Scientist: The target is a bacterial HicA family toxin from a type II toxin-antitoxin system, with the sequence MNTERLLRKIKQGNVNNVALADLHRLLVGLGFDLARVRGSHHVYSHLECREIVNVQEVGGQAKPYQVRQIAHLIDRYNLELEA

The starting antibody Fv, numbered sequentially along each chain, is VH: EVQLQESGPSLVKPSQTLSLTCSVTGDILGVFKWSWIRKFPGNKLEYMGYIDYFDLIYYHPSLKSRISITRDTSKNQYYLQLNSVTTEDTATYYCASNMGVVWGAGTTVTVSS VL: DIVLTQSPATLSVTPGDSVSLSCRASQSVRGRLHWYQQKSHESPRLLIKYASELESGIPSRFSGSGSGTDFTLSINSVETEDFGMYFCQQDYRLHQTFGGGTKLEIK

Structure prediction before any mutation:
């Protein structure tokens, strides 16, 4: 899924059926760095966010509640994609 | 600790494809991005591109039509191909991990007939 | 592209002097500015990440400051092993660029 379409999708509250690879592209585009991988857990950090983001993979998809947490962080910190 | 080493030809003819390999050894558990950077005569650095843990790829716009970065996870090897080279591609080529925490030793490639 | 302008191009100092190297970005990079050292016949080495975060194993005489567009690398009491090239690099968004470098040389 295109990164801009995914961003709109999750900001509208549609957090189901998000492929982990697509979420990774979105997080990188928002300025997150993948800092650690332990089992199914993928830990991201962002220079401007206090919170560390954990994304669990299940069947190639990210868990909906973690996608919702990311959507809230995007709004709270006013994170934007490049151009 | 992780170690990177570049390998490939030191001389390539104009119009040919430059192919380089980055071999990664040691503790790779914290390495999630593999970059190619080159240093021109005159000490100018150019960031060429990367491939990451999820196979997300970035190429510098000036190289996008000629560059390919790929990997073989089973061998811990990362590959650079640069098509249609000219003498302006003469440089020392480096691979680097993450945000350049670890660099390879570099390999000097001369493009000459 | 974001252009990084480093100044001065060459800085001649005596060991023991304290120095500052400048990197100016053509637009804000929001602290995603990193500093590298490259000595003759060596690969670059990361010194400072995210403008001010000292990399593990780097001597505390190195420090970084700045945000947005104006960044400084400081070396408190230069030692003989510090001579060489210094580069800034930004990775804000997807475009990564390097500055032209500052040569630190012995007076």
């Amino acid at each position: 899924m295109n990164t801009e379409r995914l961003l709109r999708k999750i900001k509208q509250g549609n957090v189901n059926n998000v492929a982990l690879a697509d979420l990774h592209r979105l997080l990188v585009g928002l300025g997150f760095d993948l800092a650690r991988v332990r089992g199914s857990h993928h830990v991201y950090s962002h220079l401007e966010c206090r919170e560390i983001v954990n994304v669990q993979e299940v069947g190639g998809q990210a868990k909906p509640y973690q996608v919702r947490q990311i959507a809230h962080l995007i709004d709270r910190y006013n994170l934007e994609l490049e151009a | 600790e992780v170690q990177l080493q570049e390998s490939g030809p030191s001389l390539v003819k104009p119009s040919q494809t430059l192919s380089l390999t980055c071999s990664v050894t040691g503790d790779i558990l914290g390495v999630f991005k593999w970059s190619w950077i080159r240093k021109f005569p005159g000490n100018k650095l150019e960031y060429m591109g990367y491939i990451d843990y999820f196979d997300l790829i970035y190429y510098h716009p000036s190289l996008k039509s000629r560059i390919s970065i790929t990997r073989d996870t089973s061998k811990n090897q990362y590959y650079l191909q640069l098509n249609s080279v000219t003498t302006e591609d003469t440089a020392t080529y480096y691979c680097a991990s993450n945000m350049g925490v670890v660099w390879g030793a570099g390999t000097t490639v001369t493009v000459s007939s | 592209d974001i252009v990084l302008t480093q100044s001065p191009a060459t800085l001649s100092v005596t060991p023991g002097d304290s120095v500052s190297l400048s990197c100016r970005a053509s637009q804000s990079v929001r602290g995603r500015l990193h500093w590298y050292q490259q000595k003759s016949h060596e690969s670059p080495r990361l010194l400072i990440k995210y403008a001010s975060e000292l990399e593990s194993g780097i001597p505390s005489r190195f420090s970084g400051s700045g945000s947005g567009t104006d960044f400084t690398l400081s070396i408190n009491s230069v030692e003989t092993e510090d001579f060489g090239m210094y580069f800034c690099q930004q990775d804000y968004r997807l475009h990564q660029t390097f500055g032209g470098g500052t040569k630190l040389e012995i007076k």

All structures and binding changes here are a computational model's predictions, not experimental observations.

Which direction does binding move with heavy-chain phenylalanine 32 to leucine, light-chain valine 29 to isoleucine and light-chain arginine 30 to lysine together?

Colleague: Upward, by prediction, so this mutant becomes the incumbent. In CDR-H1, Leu32 still rests against the target's Leu34, Arg36 and Val37, giving up Ala35. In CDR-L1, Lys30 preserves the salt bridge to target Glu48 and now packs against it too, while position 29 has no lasting target contact either way. No single mutation can take the credit.

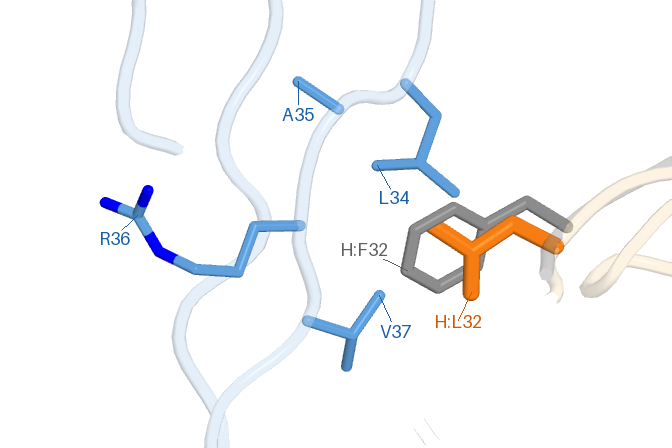
Heavy-chain phenylalanine 32 to leucine beside target Leu34, Ala35, Arg36 and Val37, with the old side chain gray, the new one orange and the target's residues blue. Throughout, dashed lines are the polar contacts of just the one model drawn; a bond that most other predictions lack is treated as absent in the text.

Scientist: Is the mutant with heavy-chain phenylalanine 54 to glutamine a stronger binder than the incumbent?

Colleague: No, it is predicted to be far weaker. This CDR-H2 phenylalanine lies against the target's Leu20, His24, Leu34 and His42. Glutamine keeps only Leu20 and His24, although heavy-chain Tyr53 picks up contacts with both histidines. A flexible, polar amide may sit poorly on this partly hydrophobic patch.

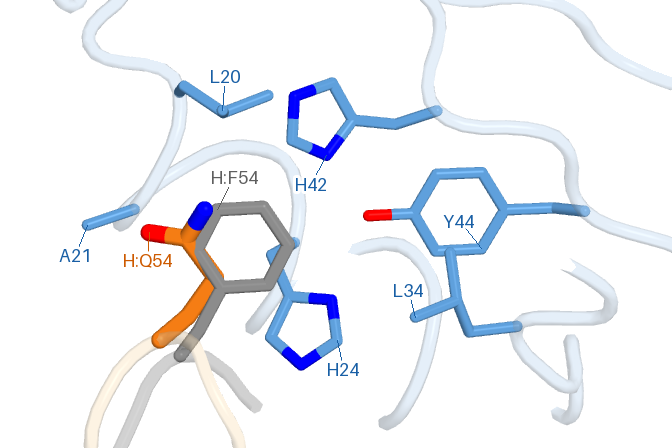
Heavy-chain phenylalanine 54 to glutamine, with target Leu20, His24, Leu34 and His42.

Scientist: Does light-chain tyrosine 50 to isoleucine reduce binding to the target?

Colleague: No, predicted binding holds, and the incumbent stays. Isoleucine keeps this CDR-L2 position against target Leu47 but cannot make tyrosine's hydrogen bond to Asp33. Light-chain Arg32 also loses its bond to the target's Gly31 backbone. Apparently neither bond is essential.

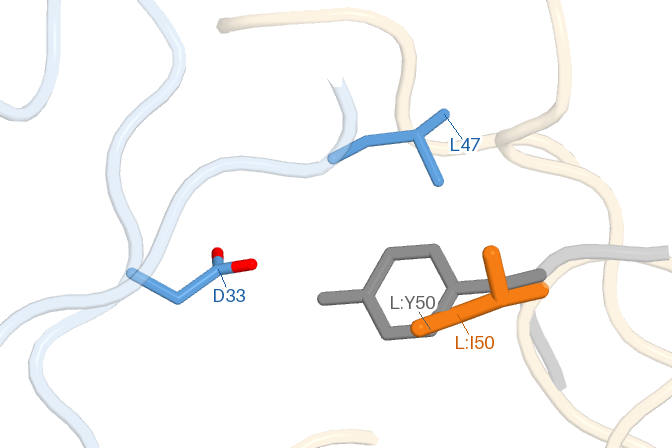
Light-chain tyrosine 50 to isoleucine, with target Asp33 and Leu47.

Scientist: Does the mutant with heavy-chain leucine 32 to tryptophan retain less affinity than the incumbent?

Colleague: Yes, the model says it retains less. Tryptophan keeps leucine's contacts, reaches target Ala35 and hydrogen-bonds to the Leu34 backbone. However, heavy-chain Tyr53 and Phe54 both lose Leu34, and light-chain Asp91 comes close to the target's similarly charged Asp33. The large ring may gain its contacts at its neighbours' expense.

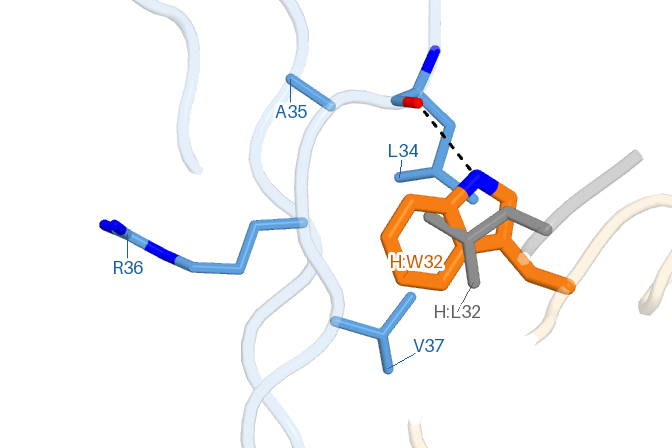
Heavy-chain leucine 32 to tryptophan, with target Leu34, Ala35, Arg36 and Val37.

Scientist: Any binding benefit from combining heavy-chain leucine 32 to phenylalanine, tyrosine 50 to aspartate and tyrosine 53 to threonine?

Colleague: None. The combination is a predicted liability. Phe32 trades target Arg36 for Ala35, Asp50 loses tyrosine's faint contact with Val28, and Thr53 gives up the packing on Leu34 and Val37. Heavy-chain Phe54 also leaves Leu34. Thinner coverage of that hydrophobic strand could be the cost, but the mutations cannot be judged separately.

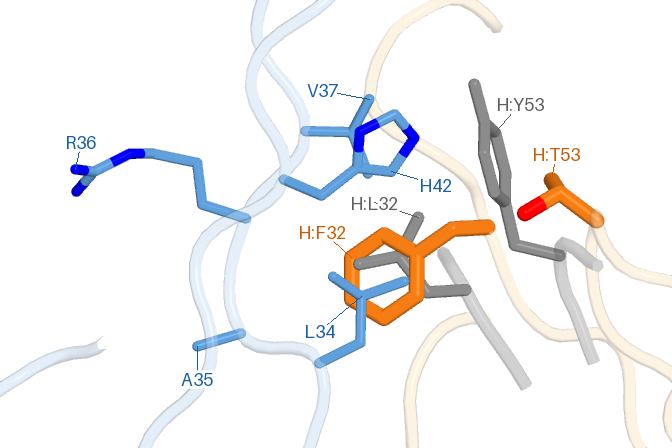
Heavy-chain leucine 32 to phenylalanine and tyrosine 53 to threonine, with target Leu34, Ala35, Arg36, Val37 and His42.

Scientist: Would you keep or drop heavy-chain phenylalanine 54 to histidine?

Colleague: Either way; predicted binding doesn't shift, so phenylalanine stays. Histidine loses target Leu34 but still meets Leu20, His24 and His42, adding a hydrogen bond to His42. Its flat ring and that bond may explain why it is tolerated where glutamine is not.

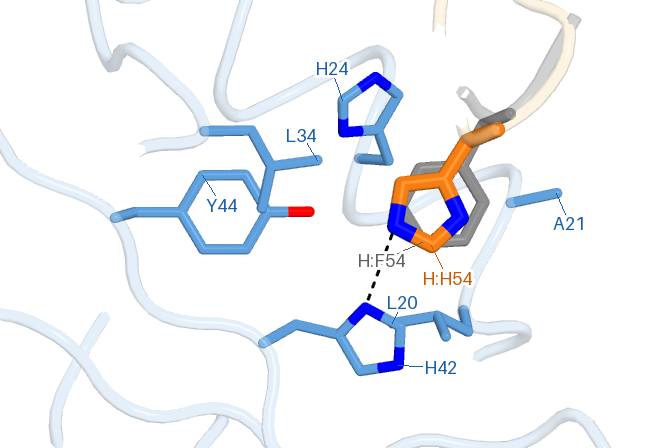
Heavy-chain phenylalanine 54 to histidine, with target Leu20, His24, Leu34 and His42.

Scientist: Which way does binding go with heavy-chain leucine 56 to phenylalanine, plus light-chain tyrosine 50 to lysine and arginine 93 to histidine?

Colleague: Downward in the model, so none is carried forward. In CDR-H2, Phe56 keeps the target's Arg25 and Val28 but loses His24. Lys50 only grazes Asp33 and Leu47. In CDR-L3, His93 still touches Glu82 but lacks arginine's hydrogen bonds to the Leu30 and Glu80 backbones. Any of these losses could contribute.

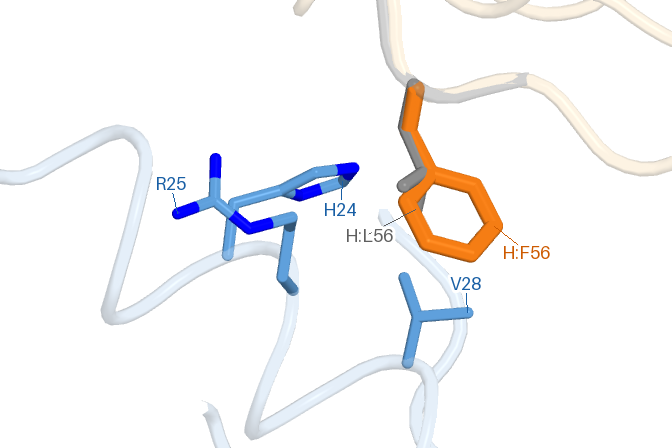
Heavy-chain leucine 56 to phenylalanine, with target His24, Arg25 and Val28.

Scientist: Does light-chain leucine 94 to phenylalanine give a stronger binder than the incumbent?

Colleague: Yes, stronger by prediction, and it is the new incumbent. Leucine's backbone hydrogen-bonds to target Glu82, whereas phenylalanine instead lies against Val28 and Gly29 on the target's helix. Neighbouring light-chain Arg93 shifts its packing from Glu82 to Gly29, Leu30 and Gly31. Glycine leaves the helix surface exposed, which plausibly suits a flat ring.

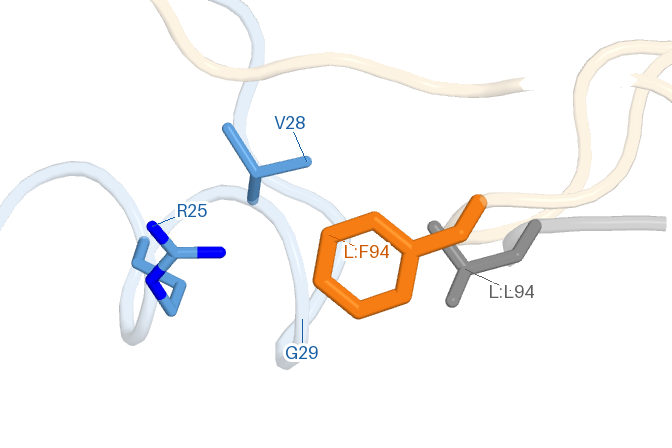
Light-chain leucine 94 to phenylalanine, with target Arg25, Val28 and Gly29.

Scientist: Does light-chain arginine 93 to glutamine weaken binding?

Colleague: Yes, it reduces predicted binding. Arginine hydrogen-bonds to the backbones of target Gly29 and Glu80 and runs along Gly29, Leu30 and Gly31. Glutamine merely brushes Glu82, and light-chain His95 loses its hold on that glutamate. Arginine's reach and its hydrogen-bond donors seem to matter here.

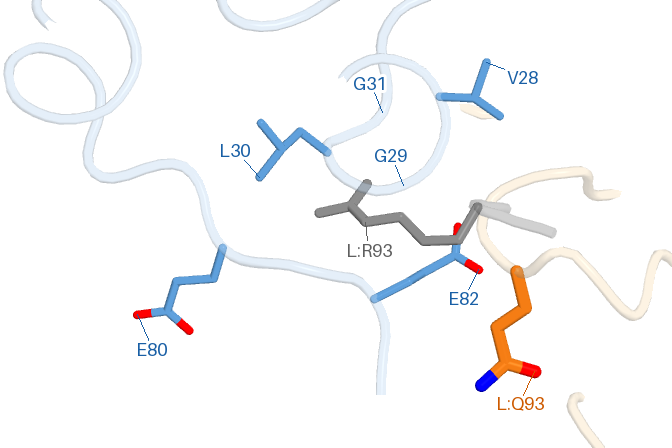
Light-chain arginine 93 to glutamine, with target Gly29, Leu30, Gly31, Glu80 and Glu82.

Scientist: With light-chain tyrosine 50 to tryptophan, does the antibody retain less affinity?

Colleague: No, it is expected to retain about the same, and tyrosine stays. Like isoleucine, tryptophan drops the hydrogen bond to target Asp33 while staying against Leu47. That suggests a hydrophobic contact is enough at this position.

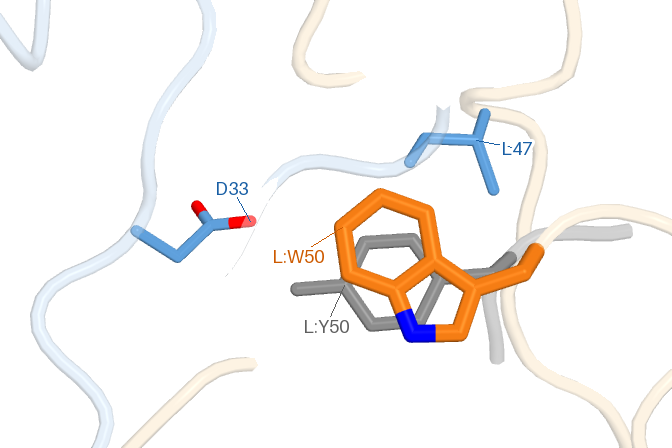
Light-chain tyrosine 50 to tryptophan, with target Asp33 and Leu47.

Scientist: Is there any benefit from heavy-chain aspartate 52 to glutamate?

Colleague: None; the model makes it a liability. Both acids in this CDR-H2 position touch and hydrogen-bond to target His24. With glutamate, though, heavy-chain Leu56 loses Val28 and light-chain Arg93 loses Gly29. The extra methylene may preserve the bond only by nudging the antibody off the helix.

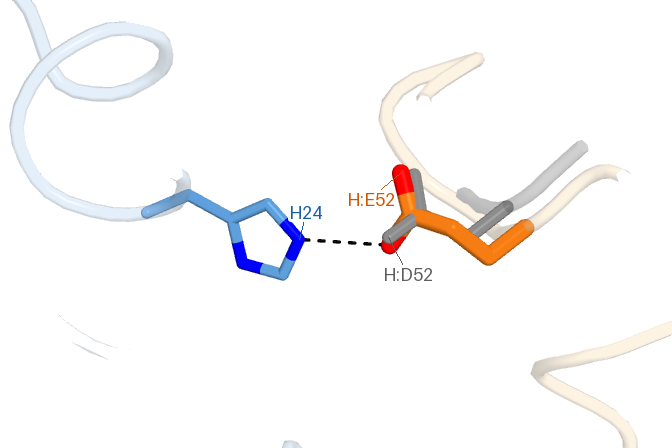
Heavy-chain aspartate 52 to glutamate, with target His24.

Scientist: Would you keep or drop heavy-chain leucine 56 to tyrosine?

Colleague: Drop it; predicted binding suffers badly. Leucine nestles against the target's His24, Arg25 and Val28. Tyrosine loses His24, as phenylalanine does, and light-chain Arg93 no longer packs along Gly29, Leu30 and Gly31. A rigid aromatic ring probably fits this part of the helix less well than a compact, branched side chain.

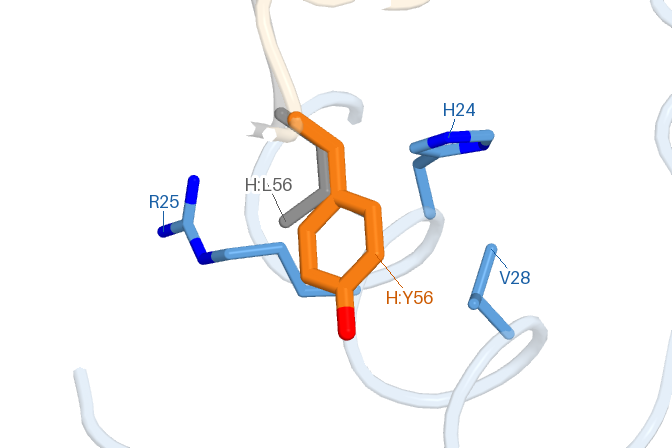
Heavy-chain leucine 56 to tyrosine, with target His24, Arg25 and Val28.

Scientist: Which direction does binding move with heavy-chain tyrosine 58 to valine?

Colleague: Upward, the model predicts, making this the incumbent. Neither side chain at this CDR-H2 position holds a lasting target contact, so direct contacts don't explain the gain. In the light chain, Tyr92 and Arg93 now pack on target Glu82, and Arg93 adds a hydrogen bond to the Leu30 backbone. Removing bulk may let CDR-L3 settle closer.

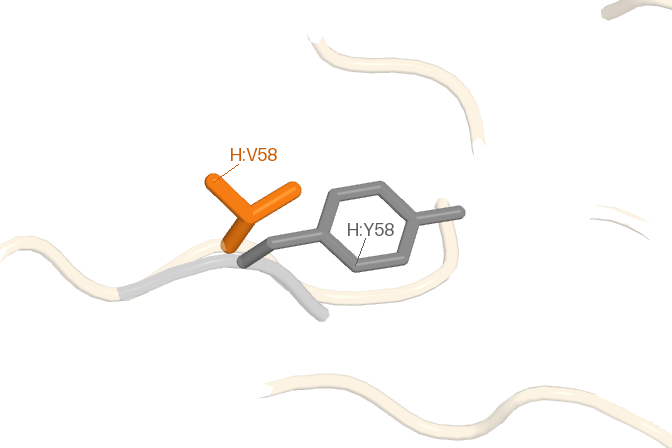
Heavy-chain tyrosine 58 to valine, with no target residue close enough to be drawn.

Scientist: Is the mutant with light-chain tyrosine 92 to phenylalanine a stronger binder than the incumbent?

Colleague: No, it is computed to be equivalent, so tyrosine stays. Without the hydroxyl, this CDR-L3 ring goes from packing on target Glu82 to just skimming it. That contact appears to contribute little.

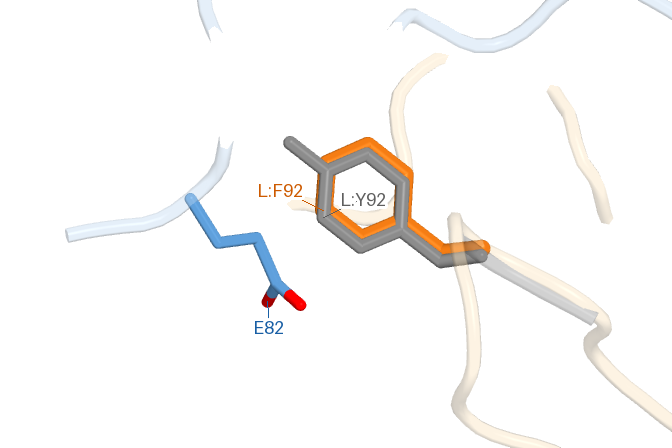
Light-chain tyrosine 92 to phenylalanine, with target Glu82.

Scientist: Does light-chain arginine 93 to leucine reduce binding?

Colleague: Yes, by prediction it does. Leucine keeps only the packing on target Glu82. The hydrogen bonds to the Gly29, Leu30 and Glu80 backbones go, as does the packing from Gly29 to Gly31. With glutamine also falling short, this site seems to need arginine's combination of length and a guanidinium group.

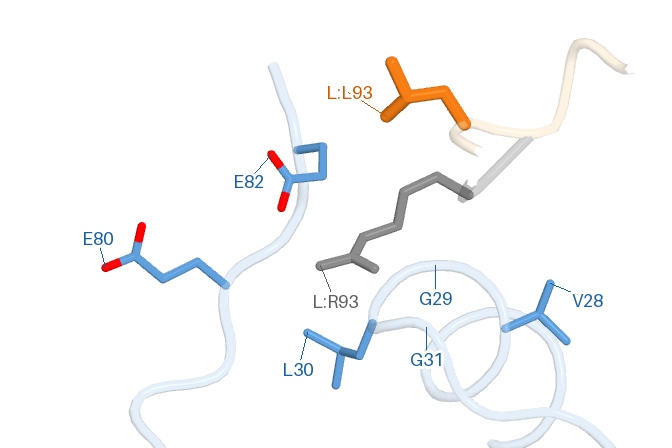
Light-chain arginine 93 to leucine, with target Gly29, Leu30, Gly31, Glu80 and Glu82.

Scientist: Does the mutant with heavy-chain phenylalanine 54 to valine retain less affinity than the incumbent?

Colleague: No, its predicted affinity is about the same, and the incumbent stands. Valine keeps target Leu20 and His24 but loses Leu34 and His42. Glutamine does exactly that and fares far worse, so those lost contacts don't explain its penalty. The site seems to accept a nonpolar side chain or a ring, but not that flexible amide.

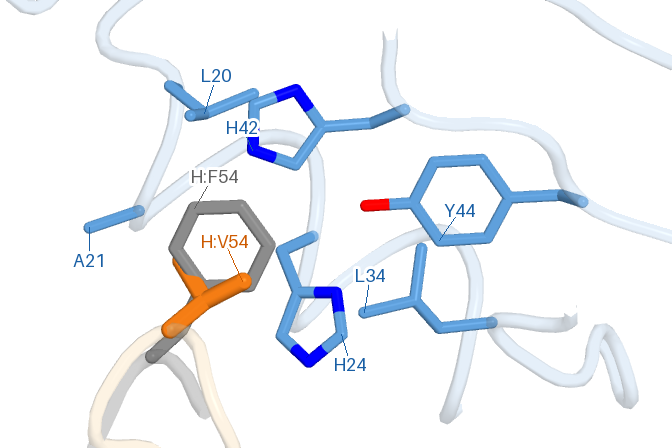
Heavy-chain phenylalanine 54 to valine, with target Leu20, His24, Leu34 and His42.

Scientist: Which design is best overall?

Colleague: The one carrying heavy-chain Leu32 and Val58 with light-chain Ile29, Lys30 and Phe94. It is predicted to bind far better than the starting antibody, with a confidently modelled interface. Its sequence is VH: EVQLQESGPSLVKPSQTLSLTCSVTGDILGVLKWSWIRKFPGNKLEYMGYIDYFDLIVYHPSLKSRISITRDTSKNQYYLQLNSVTTEDTATYYCASNMGVVWGAGTTVTVSS VL: DIVLTQSPATLSVTPGDSVSLSCRASQSIKGRLHWYQQKSHESPRLLIKYASELESGIPSRFSGSGSGTDFTLSINSVETEDFGMYFCQQDYRFHQTFGGGTKLEIK

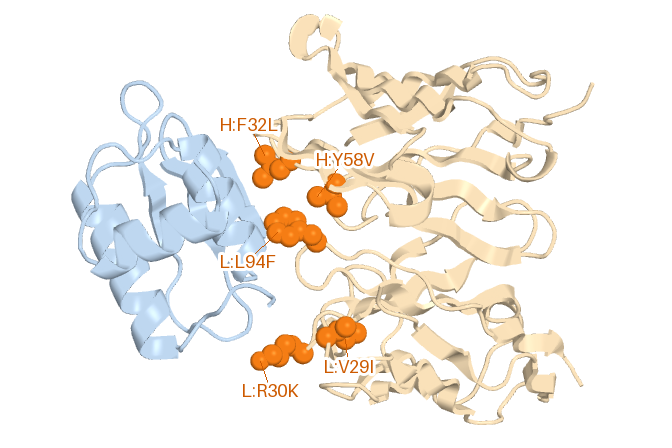
The whole final complex, with the target pale blue, the antibody pale orange and the side chains that differ from the start as orange spheres.

Scientist: So what does this target want from a binder?

Colleague: On the target's helix, the predictions favor a short acid at heavy-chain 52 for His24, leucine at heavy-chain 56 against His24, Arg25 and Val28, and phenylalanine at light-chain 94 over Val28 and Gly29. Arginine at light-chain 93 secures the exposed backbone of target Gly29, Leu30 and Glu80.

The target's Leu34 and Val37 are covered by heavy-chain Leu32 and Tyr53. Light-chain Lys30 and Arg32 pair with target Glu48 and Asp33, and light-chain His95 bonds to Glu82. Heavy-chain 58 does better with valine than tyrosine, despite lying outside the contact surface. There is latitude at heavy-chain 54 for phenylalanine, histidine or valine, at light-chain 50 for hydrophobic side chains against target Leu47, and at light-chain 92 for tyrosine or phenylalanine.

In the heavy chain, the predictions argue against tryptophan at 32, glutamate at 52, and especially glutamine at 54 or tyrosine at 56. In the light chain, they argue against giving up Arg93.